Substitutions in a minibinder against a putative universal stress protein

The target was a putative universal stress protein from Gammaproteobacteria.

Target sequence: MLSNFRKILYVSDLEQGSRPAFRAAVSLCNHYDAQLTYLHVIEAVSATAKSVLSNMMEKDDIEGFLKEGVEKLRDKVAVRLERFCQQELEADDRLNIAQVDVRVEEGTPWKVILKVADEIDADVIVMGTRKHSALNQILLGSTAAKTLTHSKRPVFVVPLGSE

Starting binder sequence: SDEILERIYKIAKMLLKKNAPFGIDFILEFARILSTTDDEMVDKLLDLVENAVFYGDDDDDDDDDD

Predicted complex (target, then binder):
């Protein structure tokens, strides 16, 4: 069954106007009566932000402090994503909230996406991307491009907004 | 300090209006930093992200008594 998408991994990078990509994932779930895993990946704090934080807070172990912060943030983000999924699912959707598994992970986004896809044995990865240029010079130099390059699984990319 | 935190919140609101993708990145960076120290500010920052990501142009000015 080449096109039997029963396990769908939706990846949210929390970009503005991402609802069309989420709705596309839900539409696939409706057509295939699939389960949905809603994944968000928390990235590491930038070197610039770490430098500013070190000067402002005078912390000797910024890495340990930030690691603790990420753990606490995972729970808060997960609760909000569960709430969004519950609010966004309509009565006409075949997918109900009990079939949505929300996961918030830490790491390099494209690596975590592929790790989670392997863990759940995803049939397809759904993600949005926005970065387009009229000069056709903007690459999929985002998480989507890296995911496409390294994925063993189909990747369904949904354009967000227009340029 | 409370003064610094309020400045972070105001910068976050401004950035969301001027450049939403950058504003969201800014907010998530500081929410990670603040998660061990200021639970209320993290919730305020996450409220900004949720509104920007899922609801678009919600007007936060309705809650201000400017």
């Amino acid at each position: 069954m080449l096109s039997n998408f029963r396990k769908i991994l939706y990846v949210s990078d929390l970009e503005q106007g991402s609802r069309p990509a989420f709705r596309a994932a839900v539409s696939l779930c409706n057509h295939y009566d699939a389960q949905l895993t809603y994944l968000h990946v928390i990235e590491a704090v930038s070197a610039t932000a770490k430098s500013v934080l070190s000067n402002m807070m005078e912390k000797d172990d910024i890495e340990g402090f930030l690691k603790e912060g990420v753990e606490k943030l995972r729970d808060k983000v997960a609760v909000r994503l569960e709430r969004f999924c519950q609010q966004e699912l309509e009565a006409d959707d075949r997918l109900n909230i009990a079939q949505v598994d929300v996961r918030v992970e830490e790491g390099t986004p494209w690596k975590v996406i592929l790790k989670v896809a392997d863990e759940i044995d995803a049939d397809v990865i759904v993600m949005g991307t926005r970065k387009h240029s009229a000069l056709n010079q903007i690459l999929l130099g985002s998480t989507a491009a890296k995911t496409l390059t390294h994925s063993k699984r189909p990747v369904f990319v949904v354009p967000l907004g227009s340029e | 300090s409370d003064e610094i935190l309020e400045r972070i919140y105001k910068i976050a609101k401004m950035l969301l209006k001027k450049n939403a993708p950058f504003g969201i990145d800014f907010i998530l960076e500081f929410a990670r930093i603040l998660s061990t120290t200021d639970d209320e500010m993290v919730d305020k920052l996450l409220d900004l992200v949720e509104n920007a990501v899922f609801y678009g142009d919600d007007d936060d000015d309705d809650d201000d008594d400017d």

Every structure and every effect on binding described here came from computation, not experiment.

Against the target, the p.Asp39Asn mutant was predicted to perform on par with the template, meaning the best binder so far, here the starting one. Asp39, in the binder's third helix, had formed a salt bridge with target Lys76, which the neutral amide only grazed. Binder Glu29 also lost its hydrogen bond to the backbone of target Ser46. The bridge seemed dispensable, perhaps because binder Asp43 also paired with that lysine. The template stayed unchanged.

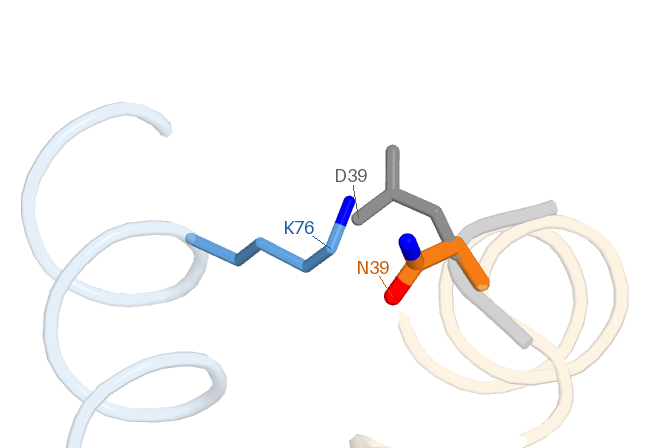
The p.Asp39Asn substitution beside target Lys76, with the old side chain in gray, the new one in orange and the target in blue. Each close-up shows one of several predicted models, with close polar atoms joined by dashes; the text goes by what most predictions agree on, which may be fewer bonds.

Carrying p.Thr36Leu/p.Leu46Thr, the modelled complex appeared less stable than the template's. Thr36, in the binder's second helix, had rested against target Phe65 and Glu68, and Leu46, in the third, against target Leu73, Lys76 and Arg80. The mutant could not be placed reliably. A short, polar threonine may have covered that patch poorly, or leucine may have crowded position 36.

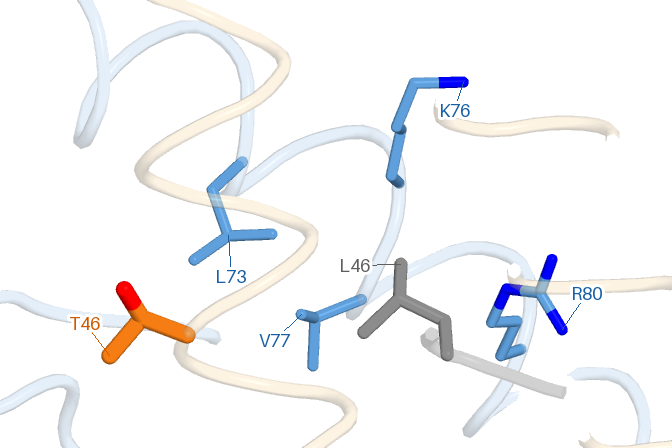
The p.Leu46Thr substitution, laid onto the template's pose, with target Leu73, Lys76, Val77 and Arg80.

With p.Ile24Trp/p.Asp47Glu, predicted affinity was lowered relative to the template. Binder Ile24 had packed against the target loop of Leu14, Glu15 and Gln16, while binder Asp47 paired with target Arg80. No trustworthy binding mode emerged. Tryptophan adds considerable bulk, and glutamate keeps the charge but carries it farther out, so either could have spoiled the fit.

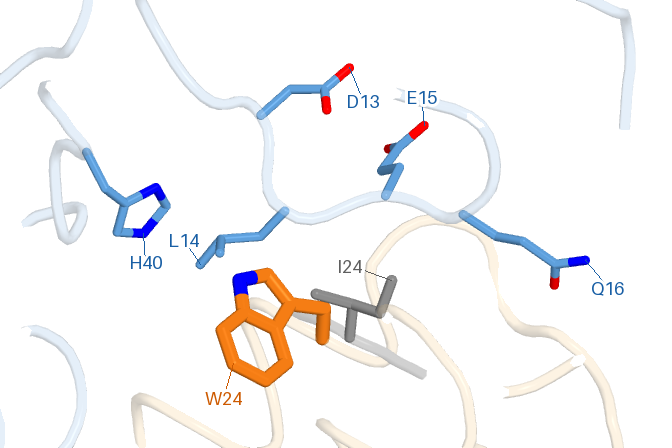
The p.Ile24Trp substitution near target Leu14, Glu15, Gln16 and His40.

The p.Ile33Trp/p.Leu46Val mutant was predicted to perform worse than the template. Binder Ile33 had lain against target Leu53, and the mutant's position on the target was uncertain. Valine at 46 is hydrophobic but, like threonine, shorter than leucine and branched close to the backbone. Reach might therefore matter there, although the large indole at 33 was an equally plausible cause.

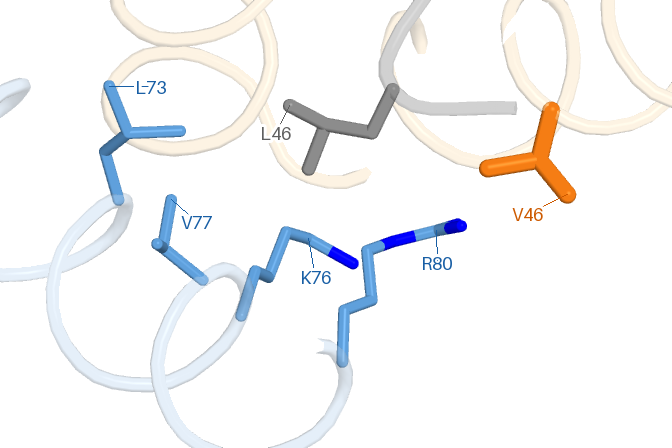
The p.Leu46Val substitution, superimposed on the template's pose, with target Leu73, Lys76, Val77 and Arg80.

With p.Ala20Gly/p.Arg32Glu, the computed complex looked less stable than the template's. Binder Ala20 had touched target Gln16. Binder Arg32 had lain along target Ile42, Val45, Val70 and Leu73 and hydrogen-bonded to the backbone of target Glu43. The mutant found no convincing pose. Glutamate cannot donate a hydrogen bond to a backbone carbonyl, and glycine tends to loosen a helix, so both were suspect.

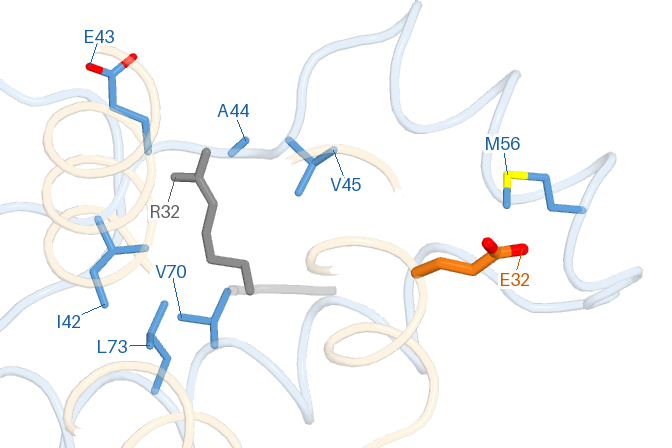
The p.Arg32Glu substitution, laid onto the template's pose, near target Ile42, Glu43, Val45, Val70 and Leu73.

Consider p.Arg32Lys/p.Glu50Gln, whose predicted affinity fell below the template's. Glu50, in the binder's third helix, had formed salt bridges with target Arg80 and Arg83, which a neutral glutamine cannot do. Lysine preserved the charge and aliphatic stem at position 32. Without a dependable model of the complex, the lost acid was the likelier explanation on chemical grounds alone.

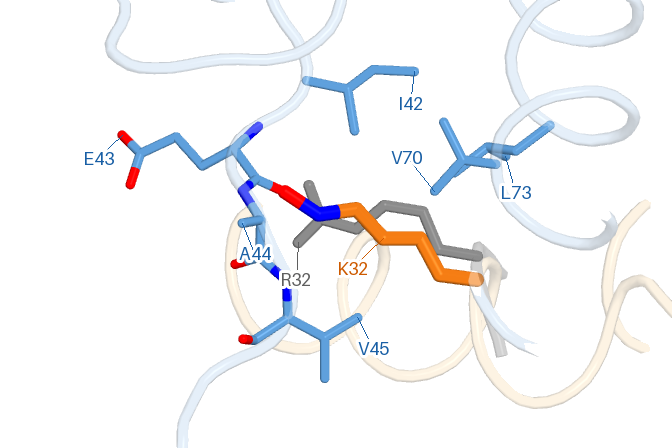
The p.Arg32Lys substitution among target Ile42, Glu43, Val45, Val70 and Leu73.

Against the target, p.Arg32Lys/p.Thr36Val was predicted to outperform the template. Binder Lys32 reproduced the arginine's packing and its hydrogen bond to the backbone of target Glu43, and binder Val36 met target Phe65 and Glu68 as threonine had. The contacts thus did not explain the gain, though exchanging a hydroxyl for a methyl beside an aromatic ring could have helped. Lysine's acceptability here also cast more suspicion on p.Glu50Gln in the preceding mutant. This pair became the template.

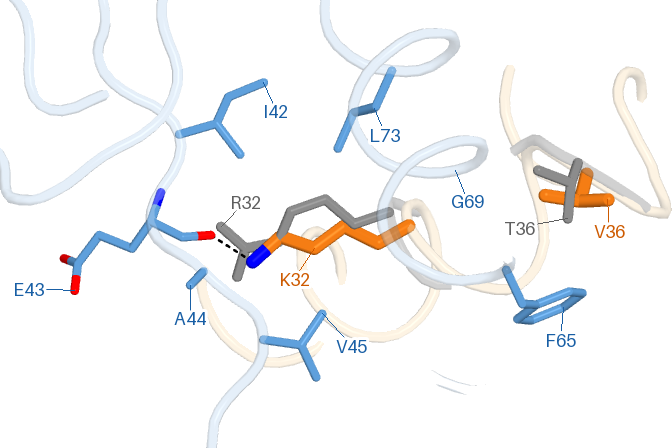
The p.Arg32Lys/p.Thr36Val substitutions with target Ile42, Glu43, Val45, Phe65 and Leu73.

Carrying p.Ala20Val, the modelled complex appeared as stable as the new template's. In that template, binder Ala20 had no persistent contact with the target, whereas the larger valine reached target Gln16. A small nonpolar contact with a polar loop residue apparently added little, and alanine was kept.

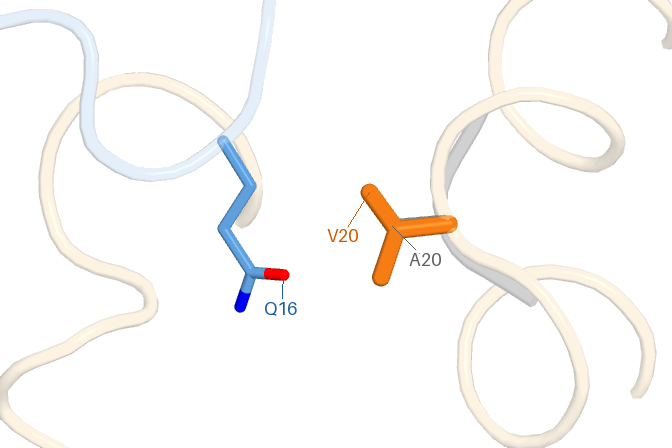
The p.Ala20Val substitution beside target Gln16.

For p.Pro21Asn, predicted affinity was raised relative to the template. Pro21, early in the binder's second helix, had made no steady contact. Asparagine packed against target Glu15 and hydrogen-bonded to the backbone of target Gln16, although binder Ile24 lost touch with target Leu14. Loops often leave backbone groups free for an amide to engage, and that new bond probably accounted for the improvement. Asn21 was carried forward.

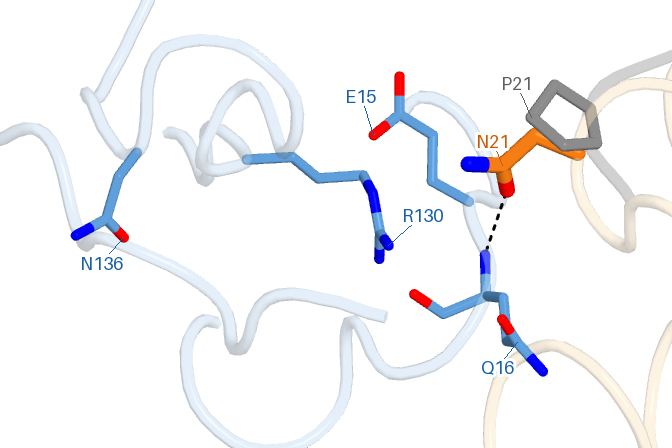
The p.Pro21Asn substitution with target Glu15, Gln16, Arg130 and Asn136.

The p.Glu29Tyr/p.Glu50Arg mutant was predicted to perform far worse than the template. Binder Glu29 had hydrogen-bonded to both the side chain and backbone of target Ser46, and binder Glu50 had bridged target Arg80 and Arg83. No reliable pose remained. An arginine facing two arginines would be expected to repel them, although replacing the carboxylate at 29 with a bulky ring may also have contributed.

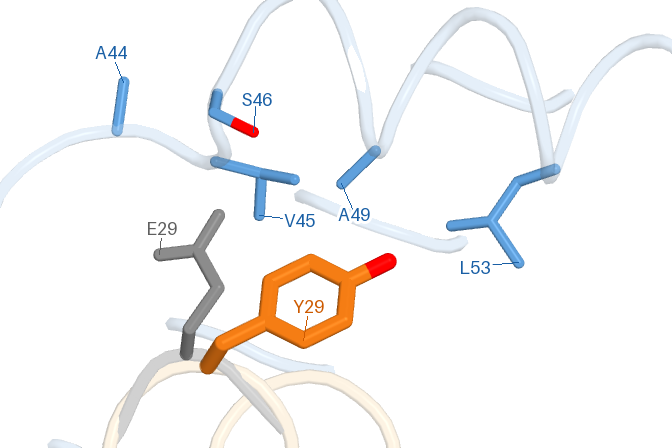
The p.Glu29Tyr substitution, superimposed on the template's pose, near target Ala44, Val45, Ser46, Ala49 and Leu53.

With p.Val42Thr/p.Asp57Glu, both in the binder's third helix, the computed complex appeared more stable than the template's. Thr42 packed on target Lys76 just as valine had, and Glu57 made no lasting contact where aspartate had brushed target Gln16. Elsewhere, binder Ser35 went from packing against target Gly69 to hydrogen-bonding with its backbone. The benefit may have been indirect and could not be assigned to either substitution. Both entered the template.

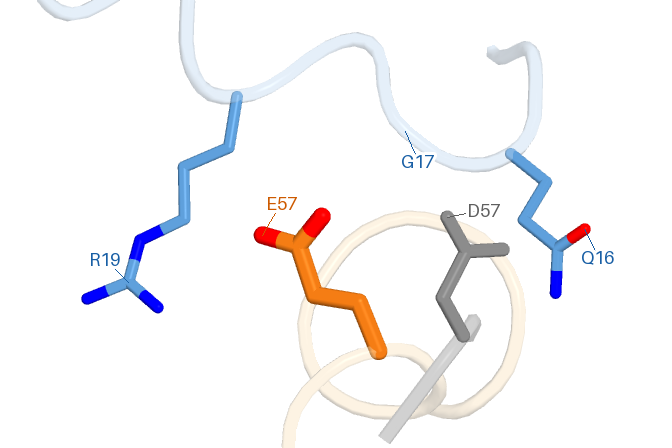
The p.Asp57Glu substitution near target Gln16, Gly17 and Arg19.

Consider p.Asn21Ala/p.Asp47Glu, for which predicted affinity dropped sharply from the template's. Binder Ala21 lost the asparagine's contacts with target Glu15 and Gln16 and only skimmed target Arg130. Binder Glu47 scarcely reached target Arg80, with which aspartate had formed a salt bridge. Two polar anchors disappeared together, leaving their shares unknown, but keeping the negative charge at 47 had not sufficed to keep the bridge.

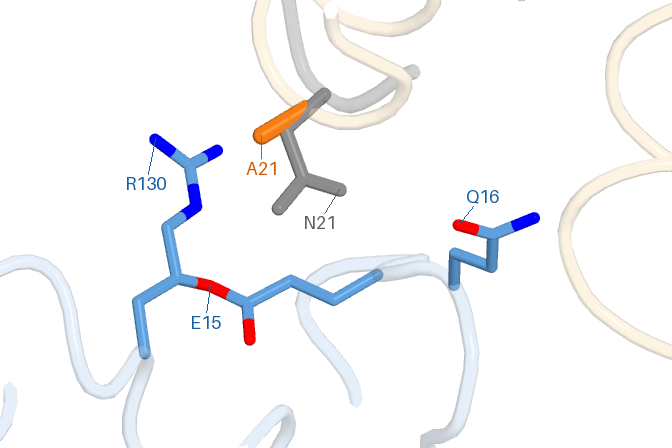
The p.Asn21Ala substitution with target Glu15, Gln16 and Arg130.

Against the target, p.Leu46Glu/p.Phe54Val was predicted to fare much worse than the template, and its placement was unresolved. Binder Phe54 had packed on Leu81 and Phe84 in a target helix, a surface that valine would cover less fully. Glutamate at 46 might seem to suit target Lys76 and Arg80, but leucine had probably been using their aliphatic stems, together with target Leu73, as a hydrophobic seat. Either loss could have been costly.

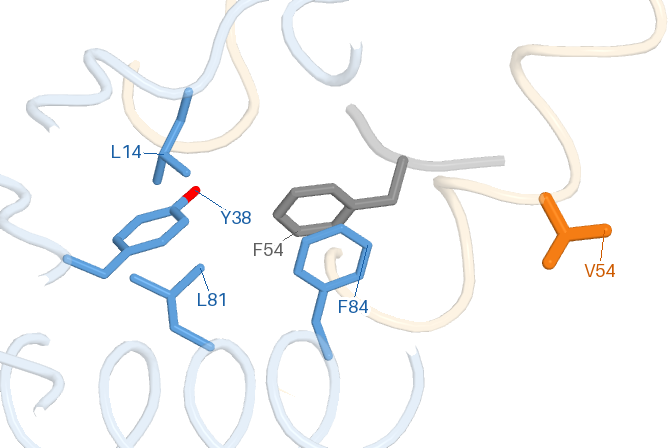
The p.Phe54Val substitution, laid onto the template's pose, with target Leu14, Tyr38, Leu81 and Phe84.

Carrying p.Lys32His/p.Val53Ala, the modelled complex appeared much less stable than the template's. Binder His32 kept the bond to the target's Glu43 backbone and the contact with Val45, while trading target Val70 for Ile42 and Leu73. Binder Ala53 retained target Leu14, lost Glu15 and gained backbone hydrogen bonding with target Ser18, and binder Glu29 packed on target Ser46. These contacts did not readily explain so large a decline. A rigid ring at 32 or a smaller side chain at 53 may have fitted less snugly.

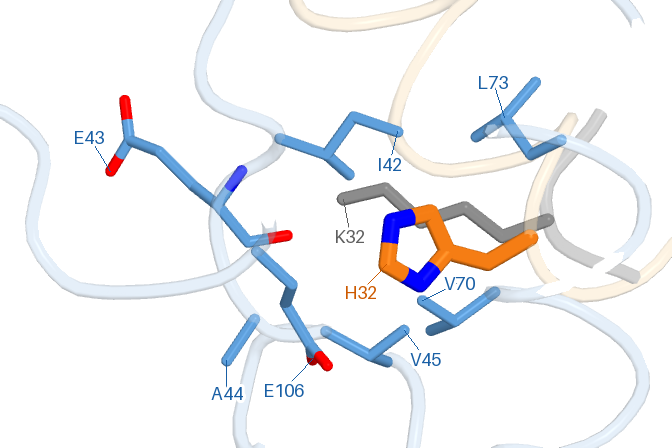
The p.Lys32His substitution among target Ile42, Glu43, Val45, Val70 and Leu73.

With p.Ser35Ala/p.Phe54Leu, predicted affinity was lower than the template's. Binder Ala35 lost the hydrogen bond to the backbone of target Gly69 and only lightly touched that residue and target Lys72 and Leu73. Binder Leu54 still packed on target Leu81 and Phe84, and binder Tyr55 gained contact with the latter. The missing bond or the missing aromatic ring could have been responsible.

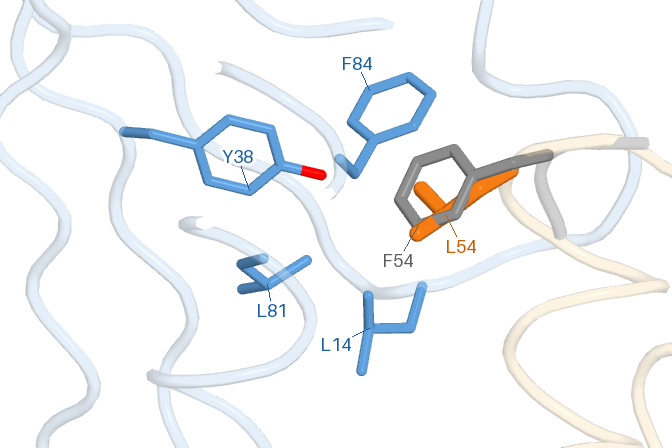
The p.Phe54Leu substitution with target Leu14, Tyr38, Leu81 and Phe84.

On its own, p.Ser35Ala was predicted to perform on par with the template. The bond to target Gly69 vanished again, and binder Lys32 lost contact with target Val70, at no evident cost. This pointed to p.Phe54Leu as the likely liability in the preceding pair. Leucine had reached the same partners, but phenylalanine's broad face presumably fitted them better. Ser35 was retained.

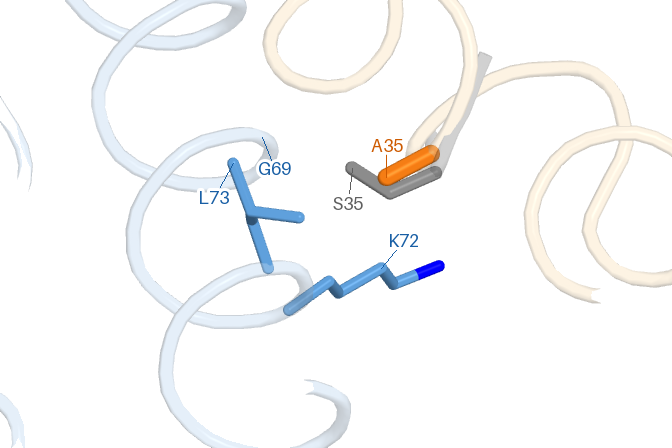
The p.Ser35Ala substitution beside target Gly69, Lys72 and Leu73.

With p.Ala20Pro, the computed complex looked as stable as the template's. Binder Ala20 packed against target Gln16 in this template, and proline did the same. Proline is often accommodated at the beginning of a helix, which may explain the tolerance. It was not adopted.

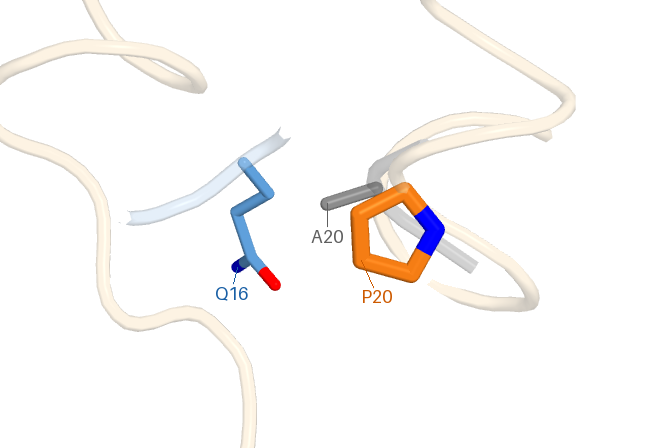
The p.Ala20Pro substitution next to target Gln16.

For p.Leu28Met/p.Ala52Val, predicted affinity was neither raised nor lowered relative to the template. Binder Leu28 had grazed target Leu14 and Leu73, and methionine added only faint contacts with target His40 and Val77. Binder Val52 packed on target Gln16, where alanine had merely brushed Gln16 and Gly17. Such light additions apparently counted for little, and the template stood.

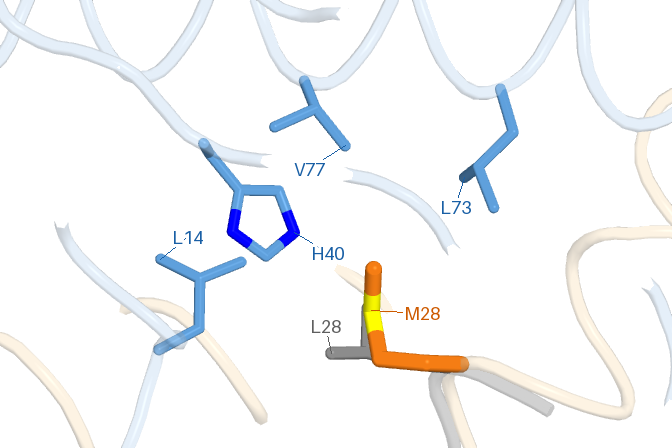
The p.Leu28Met substitution with target Leu14, His40, Leu73 and Val77.

The best design overall carried p.Pro21Asn/p.Arg32Lys/p.Thr36Val/p.Val42Thr/p.Asp57Glu. It was predicted to bind far better than the starting binder, with a confidently modelled interface.

Final binder sequence: SDEILERIYKIAKMLLKKNANFGIDFILEFAKILSVTDDEMTDKLLDLVENAVFYGEDDDDDDDDD

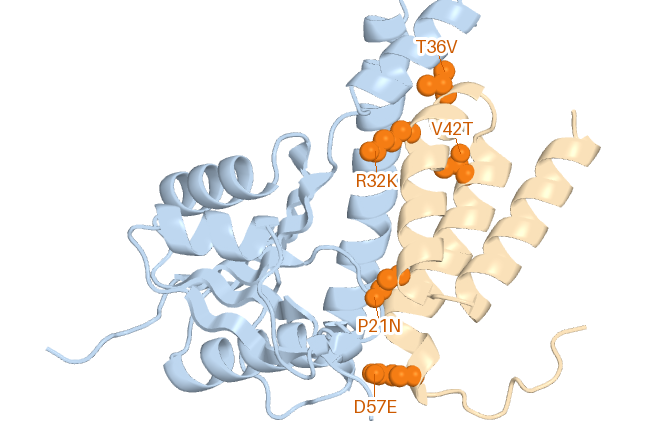
The final complex, with the target in pale blue, the binder in pale orange and side chains that differ from the start as orange spheres.

Taken together, the predictions favored a binder that met the target's basic helical face with acids and hydrophobic side chains. Binder Asp43, Asp47 and Glu50 paired with target Arg80, with Asp43 also reaching Lys76 and Glu50 reaching Arg83. Binder Leu46 covered target Leu73 and the neighboring basic residues, while the aromatic binder Phe54 lay on target Leu81 and Phe84. On the second helix, the models favored a long, positively charged donor at 32 for the target's Glu43 backbone, and compact hydrophobic residues at 33 and 36 near target Phe65. The target's Leu14 to Gln16 loop was served by binder Ile24, Val53 and especially the amide of Asn21, the only gain traced to a single substitution.

The predictions disfavored removing or reversing the charge at binder position 50, lengthening Asp47, shrinking or charging Leu46, and giving up the ring at 54. Mutants with glutamate or histidine at 32, alanine at 21 or 53, leucine at 36, or large aromatics at 24, 29 or 33 also fared poorly. All these cautions rested on paired substitutions and so remain inferences. The binder's Asp39 salt bridge and Ser35 hydrogen bond appeared individually expendable, and extra nonpolar contact with target Gln16 brought no predicted benefit.